Student: How does a nanobody grip a surface where exposed aromatic and aliphatic side chains lie among serines, lysines and arginines? It has to cover the greasy parts without stranding the polar ones. The target is the protein component of ribonuclease P from Bacillota.

Target sequence: MKQYESLKKSGDFSLVYHQGQSKANRQLVMYIRENGLGKNRLGISVSKKIGNSVVRHRLTRVIREVYRLNKEELIQGLDIVVIARGGAKGKGYEDLKGSFFHLAGLHKIVKK

Starting nanobody: QVQLQESGGGLVQAGGSLRLSCAASGSISSFDNMGWYRQAPGKLRELVAAIVLDTMIIYADSVKGRFTISRDNAKNTVYLQMNSLKAEDTAVYYCNAGNHEGVDAPQYWGQGTQVTVSS

In silico complex, binder last:
């Protein structure tokens, strides 16, 4: 069962990068852009500097799980791109959840 | 003090090639993002290509398969190889660079280099 909407087109990422907003901490960079769809979509990328494909796929899965389990905390209608940077290496679910929601808070996209 | 200097523009016939370079100098030794934008007369500036955090490379749909972006981190330089040029590629091309220092990301722009494609 699909648990979240993903960004699938390079054109959508180009718009998020070119026209969106970014916030960063030591672990992640988060780009957001209003999409007009009434739902959120997520793209995840992991810097090749972090490690091999096994290490990078693990980080992708952890960040995906952070989003999947907590996405109801976010306002809707956003394209979100998350890029894991060097400080994410070796981090687990709770650290990456904290990092993700730190940036979501800075973007003011957490509900309430 | 950051300066971005483009070079490699000029006049070329349709179907030809050009290679643009942009060297960064000044107080910043590396950039998270480097890329190219272009603006034709009477049109809005548009993204052409960018390298984002050494992990993503993006291209405008109109240039995919014809243009290739690359960078040399040791020289703090970004390149745009433009093949199979068309008249609609005529524009001023601008280098763009940025970092993620703290929570915000300042951006820097070059002065631009003219590319003119004749048929």
């Amino acid at each position: 069962m699909k648990q979240y909407e993903s960004l699938k087109k390079s054109g959508d990422f180009s718009l998020v990068y070119h026209q969106g907003q970014s916030k960063a901490n030591r672990q992640l960079v988060m780009y957001i852009r209003e999409n007009g769809l009434g739902k959120n979509r997520l793209g995840i990328s992991v810097s090749k500097k972090i490690g091999n494909s096994v290490v990078r796929h693990r980080l992708t899965r952890v960040i995906r799980e952070v989003y999947r389990l907590n996405k109801e905390e976010l306002i809707q209608g956003l394209d979100i791109v998350v890029i894991a940077r060097g400080g994410a290496k070796g981090k687990g679910y709770e650290d990456l959840k904290g990092s993700f929601f730190h940036l979501a808070g800075l973007h003011k996209i957490v509900k309430k | 003090q950051v300066q971005l200097q483009e070079s490699g523009g000029g006049l070329v016939q349709a179907g030809g090639s050009l290679r643009l370079s942009c060297a960064a100098s000044g107080s910043i030794s590396s950039f998270d993002n480097m890329g190219w934008y272009r603006q034709a007369p009477g049109k809005l500036r548009e993204l052409v290509a960018a390298i984002v955090l050494d992990t993503m490379i993006i291209y405008a749909d109109s240039v995919k398969g014809r243009f290739t972006i690359s960078r040399d981190n040791a020289k703090n330089t970004v390149y745009l190889q433009m093949n199979s040029l068309k008249a609609e590629d005529t524009a001023v091309y601008y280098c763009n660079a940025g970092n993620h220092e703290g929570v915000d990301a300042p951006q820097y722009w070059g002065q631009g280099t003219q590319v003119t494609v004749s048929s």

Tutor: Every structure and effect here is computed rather than measured, by comparing predicted interfaces. Each step alters the reference, meaning the best nanobody so far. Numbering runs sequentially along each chain, without an antibody scheme.

Student: What does aspartate 104 to asparagine do? This CDR3 residue forms a salt bridge with target Lys23.

Tutor: The predicted effect is neutral, so the reference stays. Asn104 hydrogen-bonds to the same lysine, suggesting that an uncharged polar partner suffices.

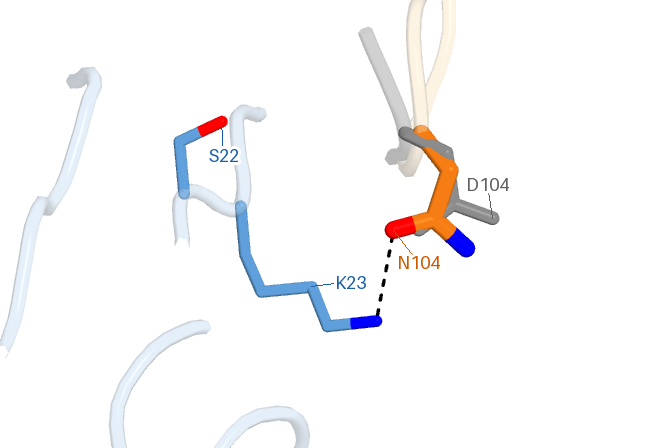
Aspartate 104 to asparagine, with the old side chain gray, the new one orange, and target Ser22 and Lys23 blue. Each close-up shows one of several predicted models, with close polar atoms joined by dashes; the text goes by what most predictions agree on, which may be fewer bonds.

Student: And threonine 55 to glutamate, in CDR2? Thr55 rests on target Val46 and hydrogen-bonds to its backbone and to Ser45.

Tutor: A much weaker binder is expected. No reliable pose emerges; perhaps a long, charged side chain cannot fit against this strand.

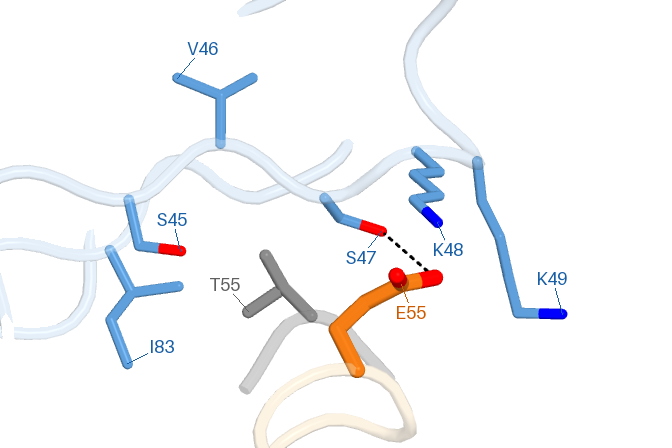
Threonine 55 to glutamate, near target Ser45 and Val46.

Student: Leucine 53 to aspartate? In CDR2, the leucine lies against target Val29 and Ile83.

Tutor: The predicted effect is strongly negative. Asp53 pairs with target Arg85, but the nanobody shifts, losing hydrogen bonds to target Tyr31 and Ser45. A salt bridge apparently cannot replace that hydrophobic contact.

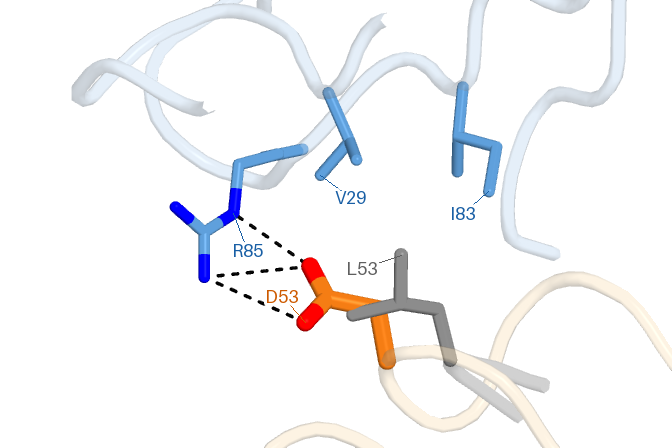
Leucine 53 to aspartate, with target Val29, Ile83 and Arg85.

Student: Its neighbour nestles against target Tyr17 and Tyr31. What about valine 52 to tyrosine?

Tutor: That is expected to bind far more weakly. Its placement is uncertain, but the ring plausibly crowds those tyrosines.

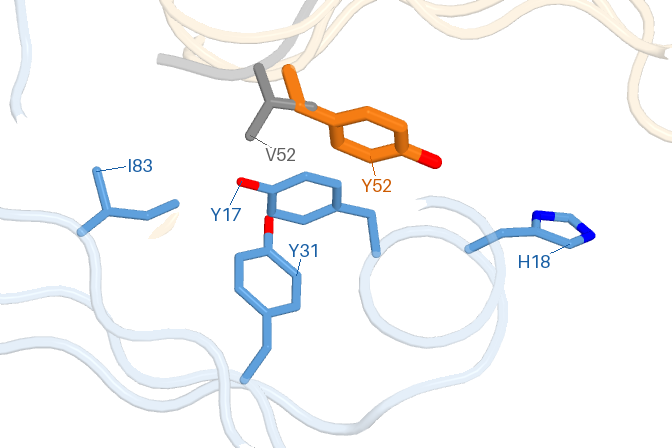
Valine 52 to tyrosine, beside target Tyr17 and Tyr31.

Student: And valine 52 to methionine, facing the same rings?

Tutor: Again the predicted effect is strongly negative, with no dependable pose. Even a flexible hydrophobic chain may be too long here.

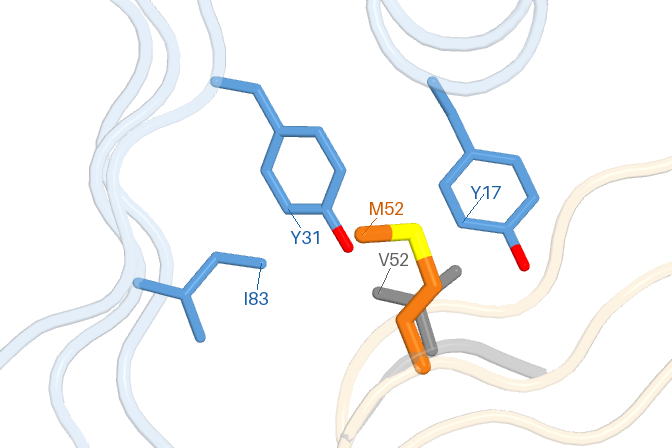
Valine 52 to methionine, beside target Tyr17 and Tyr31.

Student: In CDR1, asparagine 33 to glycine? The asparagine touches target Tyr17 and hydrogen-bonds to Tyr31.

Tutor: Expect a much weaker binder. The complex cannot be modelled confidently, possibly because glycine has no side chain to make either contact.

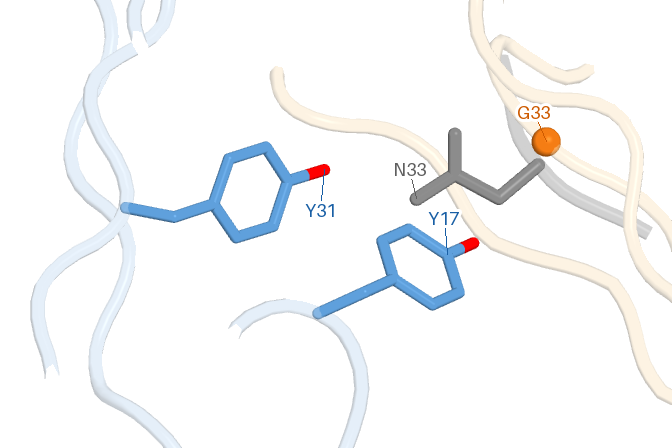
Asparagine 33 to glycine, with target Tyr17 and Tyr31.

Student: What about alanine 50 to proline together with leucine 53 to asparagine? These CDR2 residues cover target Tyr17 and the Val29/Ile83 patch, respectively.

Tutor: Their predicted effect is strongly negative, and the pose is unresolved. Proline might distort the backbone and asparagine might suit the patch poorly, but this step cannot separate them.

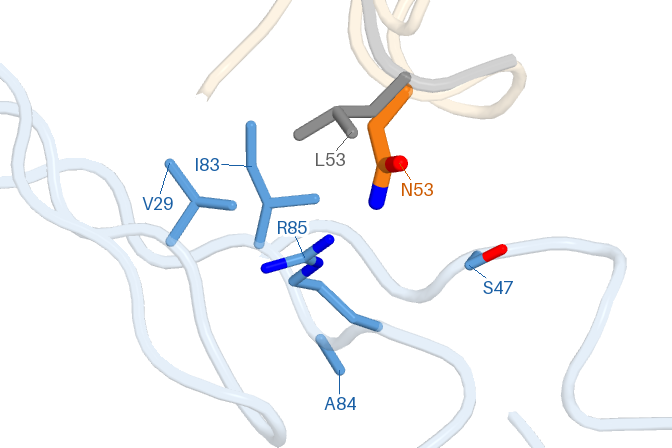
Leucine 53 to asparagine, near target Val29 and Ile83.

Student: Glycine 102 to methionine? This CDR3 glycine only grazes target Ala24.

Tutor: Far weaker binding is predicted. Met102 reaches target Asn25, while the pose moves and binder Met56 leaves target Ser45. The loop may need glycine's small size or flexibility.

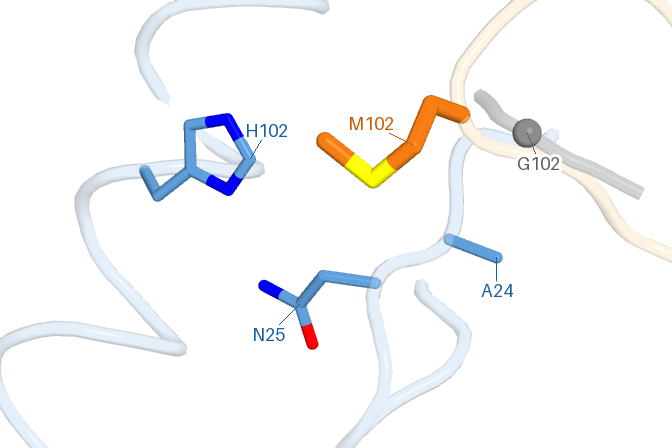
Glycine 102 to methionine, with target Ala24 and Asn25.

Student: Back at the contact with target Tyr17 and Tyr31, what does asparagine 33 to valine do?

Tutor: The predicted effect is negative. Val33 still touches Tyr17 but cannot hydrogen-bond to Tyr31. The retained packing may explain why it costs less than glycine.

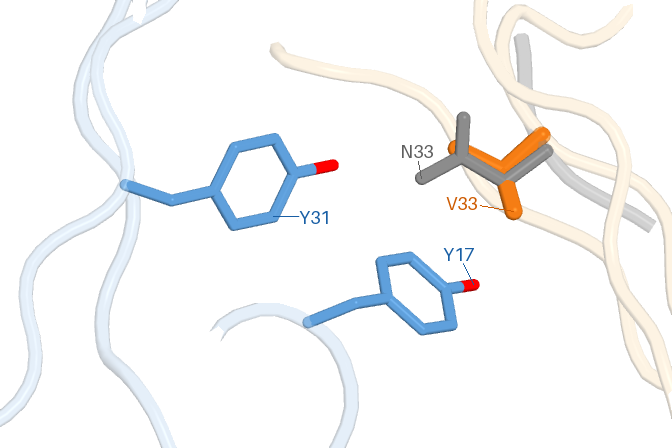
Asparagine 33 to valine, with target Tyr17 and Tyr31.

Student: Methionine 34 to leucine, a CDR1 position without steady target contact?

Tutor: It is expected to be a much weaker binder. Leu34 makes no steady contact either. Binder His100 gains packing against target Tyr31, while binder Asn33 loses its hydrogen bond there, hinting at an indirect change in loop shape.

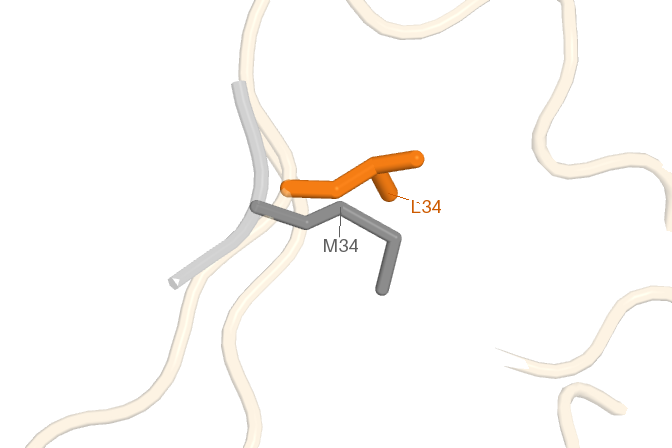
Methionine 34 to leucine, with no target residue close enough to draw.

Student: Alanine 105 to leucine? In CDR3, the alanine just brushes target Ser22.

Tutor: The predicted effect is positive, and this becomes the reference. Leu105 settles against target Tyr31, probably filling spare room beside the ring. Binder His100 loses its hydrogen bond to that tyrosine, while binder Asp54 gains one to the backbone of target Lys49.

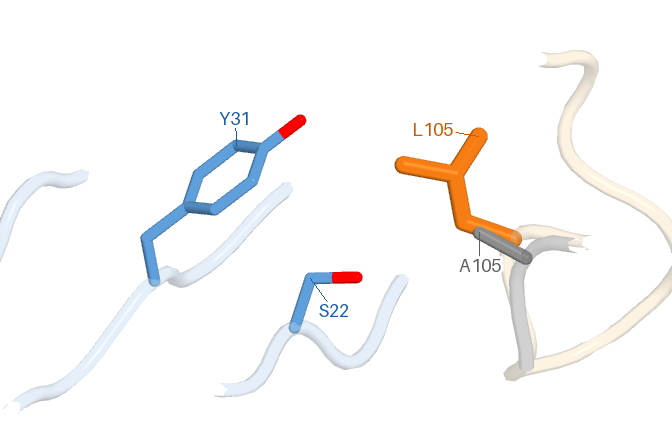
Alanine 105 to leucine, with target Ser22 and Tyr31.

Student: Aspartate 54 to serine? This CDR2 residue now lies against target Ser47 and Lys48, hydrogen-bonding to Ser47 and the backbones of Lys48 and Lys49.

Tutor: A far weaker binder is expected. Ser54 scarcely reaches Lys49. Being shorter and uncharged, it probably cannot hold this lysine-rich stretch.

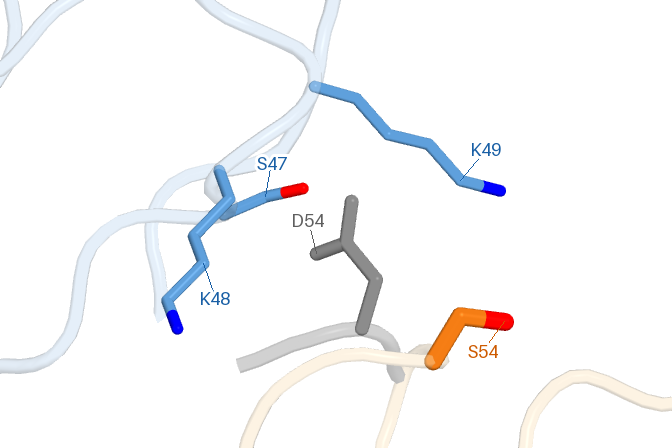
Aspartate 54 to serine, near target Ser47, Lys48 and Lys49.

Student: Asparagine 33 to methionine, where the reference hydrogen-bonds to target Tyr31?

Tutor: The predicted effect is strongly negative, leaving no trustworthy pose. Taken with glycine and valine, this suggests that both compact size and polarity matter.

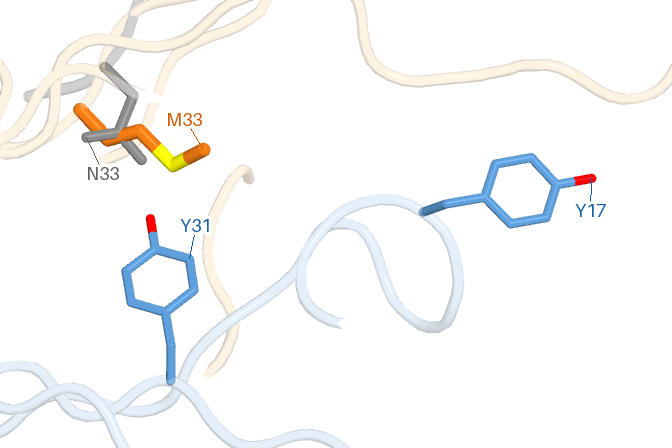
Asparagine 33 to methionine, with target Tyr17 and Tyr31.

Student: How about valine 52 to threonine plus leucine 53 to arginine? The valine meets target Tyr17 and Tyr31, the leucine Val29 and Ile83.

Tutor: The pair is expected to bind much more weakly, and no pose is convincing. Both put polar groups at hydrophobic contacts, so either could be responsible.

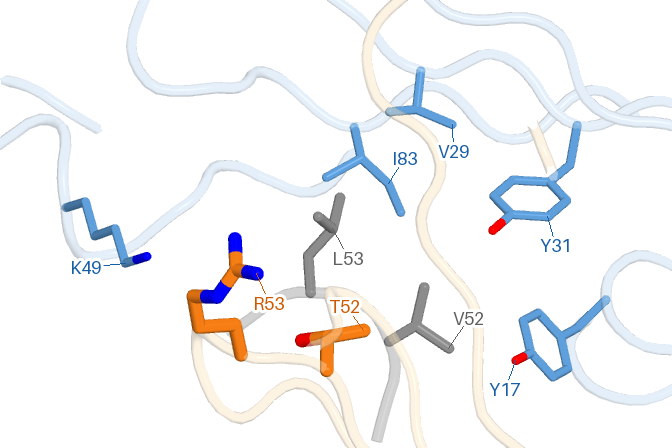
Valine 52 to threonine and leucine 53 to arginine, laid onto the earlier pose beside target Tyr17, Val29, Tyr31 and Ile83.

Student: Aspartate 32 to glutamate with valine 103 to isoleucine? The CDR1 aspartate now hardly touches target Arg85. The CDR3 valine contacts target Leu106 and pairs backbones with Ala24.

Tutor: Together their predicted effect is negative. Glu32 forms a salt bridge with Arg85 and Ile103 keeps the valine's interactions, so the contacts do not explain the loss.

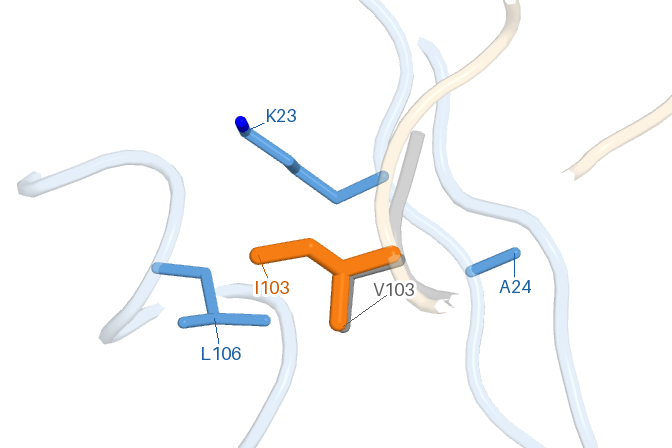
Valine 103 to isoleucine, with target Lys23, Ala24 and Leu106.

Student: Isoleucine 58 to leucine? In CDR2, it leans on target Ser14 and Tyr17.

Tutor: This is expected to be a stronger binder and becomes the reference, retaining Leu105. Leu58 keeps the Tyr17 contact, while binder Thr55 stops packing against target Val46. Different branching may fit the helix better, though no added contact shows why.

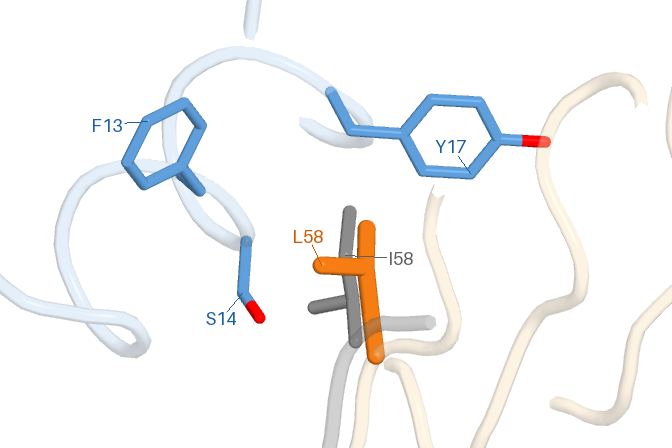
Isoleucine 58 to leucine, with target Phe13, Ser14 and Tyr17.

Student: Threonine 55 to alanine with histidine 100 to phenylalanine? The threonine touches target Ser45 and Ile83, hydrogen-bonding to Ser45 and the Val46 backbone. The CDR3 histidine covers target Ala24 and Val29.

Tutor: The predicted effect is positive, and both substitutions join the reference. Ala55 hydrogen-bonds to Ser45 through its backbone, and Phe100 extends the histidine's packing to target Ser22. Binder Leu47 and Leu53 gain contacts while Asp54 loses some. Phenylalanine may suit this largely nonpolar patch, but neither substitution can be credited alone.

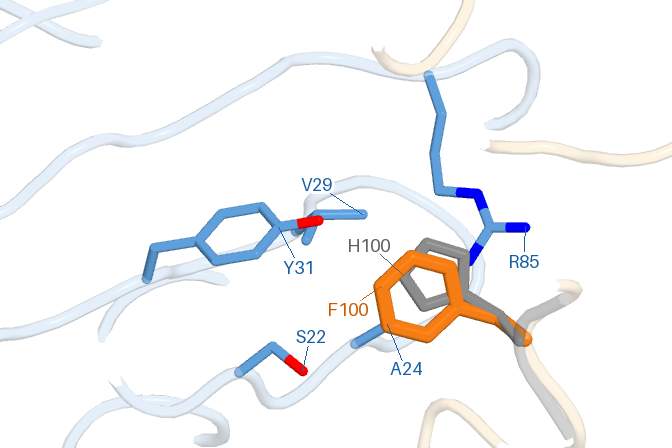
Histidine 100 to phenylalanine, with target Ser22, Ala24 and Val29.

Student: Which design is best overall?

Tutor: The one carrying Ala55, Leu58, Phe100 and Leu105. It has a confidently modelled interface and is expected to be a much stronger binder than the start.

Final nanobody: QVQLQESGGGLVQAGGSLRLSCAASGSISSFDNMGWYRQAPGKLRELVAAIVLDAMILYADSVKGRFTISRDNAKNTVYLQMNSLKAEDTAVYYCNAGNFEGVDLPQYWGQGTQVTVSS

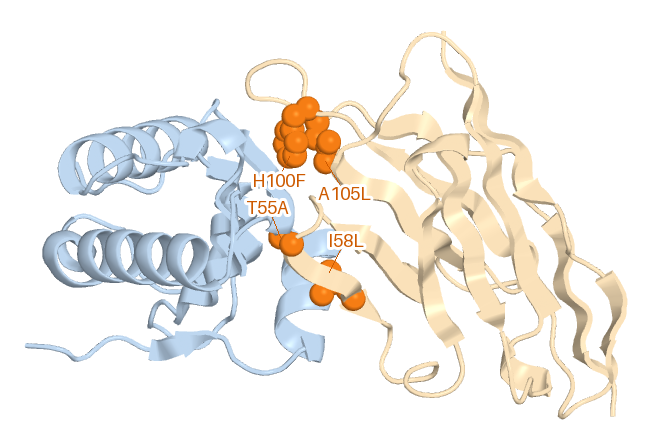
The final complex, with the target pale blue, the binder pale orange and the substituted side chains as orange spheres.

Student: So what does this target want?

Tutor: The predictions favor closely fitted hydrophobic side chains: binder Ala50, Val52 and Leu58 around target Tyr17, and binder Leu53 over target Val29 and Ile83. In CDR3 they favor Leu105, and also Phe100 when paired with Ala55 in CDR2.

Polar contacts complete the fit. Binder Asn33 serves target Tyr31, binder Asp54 meets target Lys48 and Lys49, and the backbone of binder Val103 pairs with target Ala24. Target Lys23 accepts aspartate or asparagine at binder position 104.

In the binder, the predictions disfavor extra bulk at 52, polar replacements at 53, serine at 54, glutamate at 55, and the tested replacements of Asn33, Met34 and Gly102. A new salt bridge to target Arg85 is no assurance of stronger predicted binding, and a residue that scarcely contacts the target can still matter.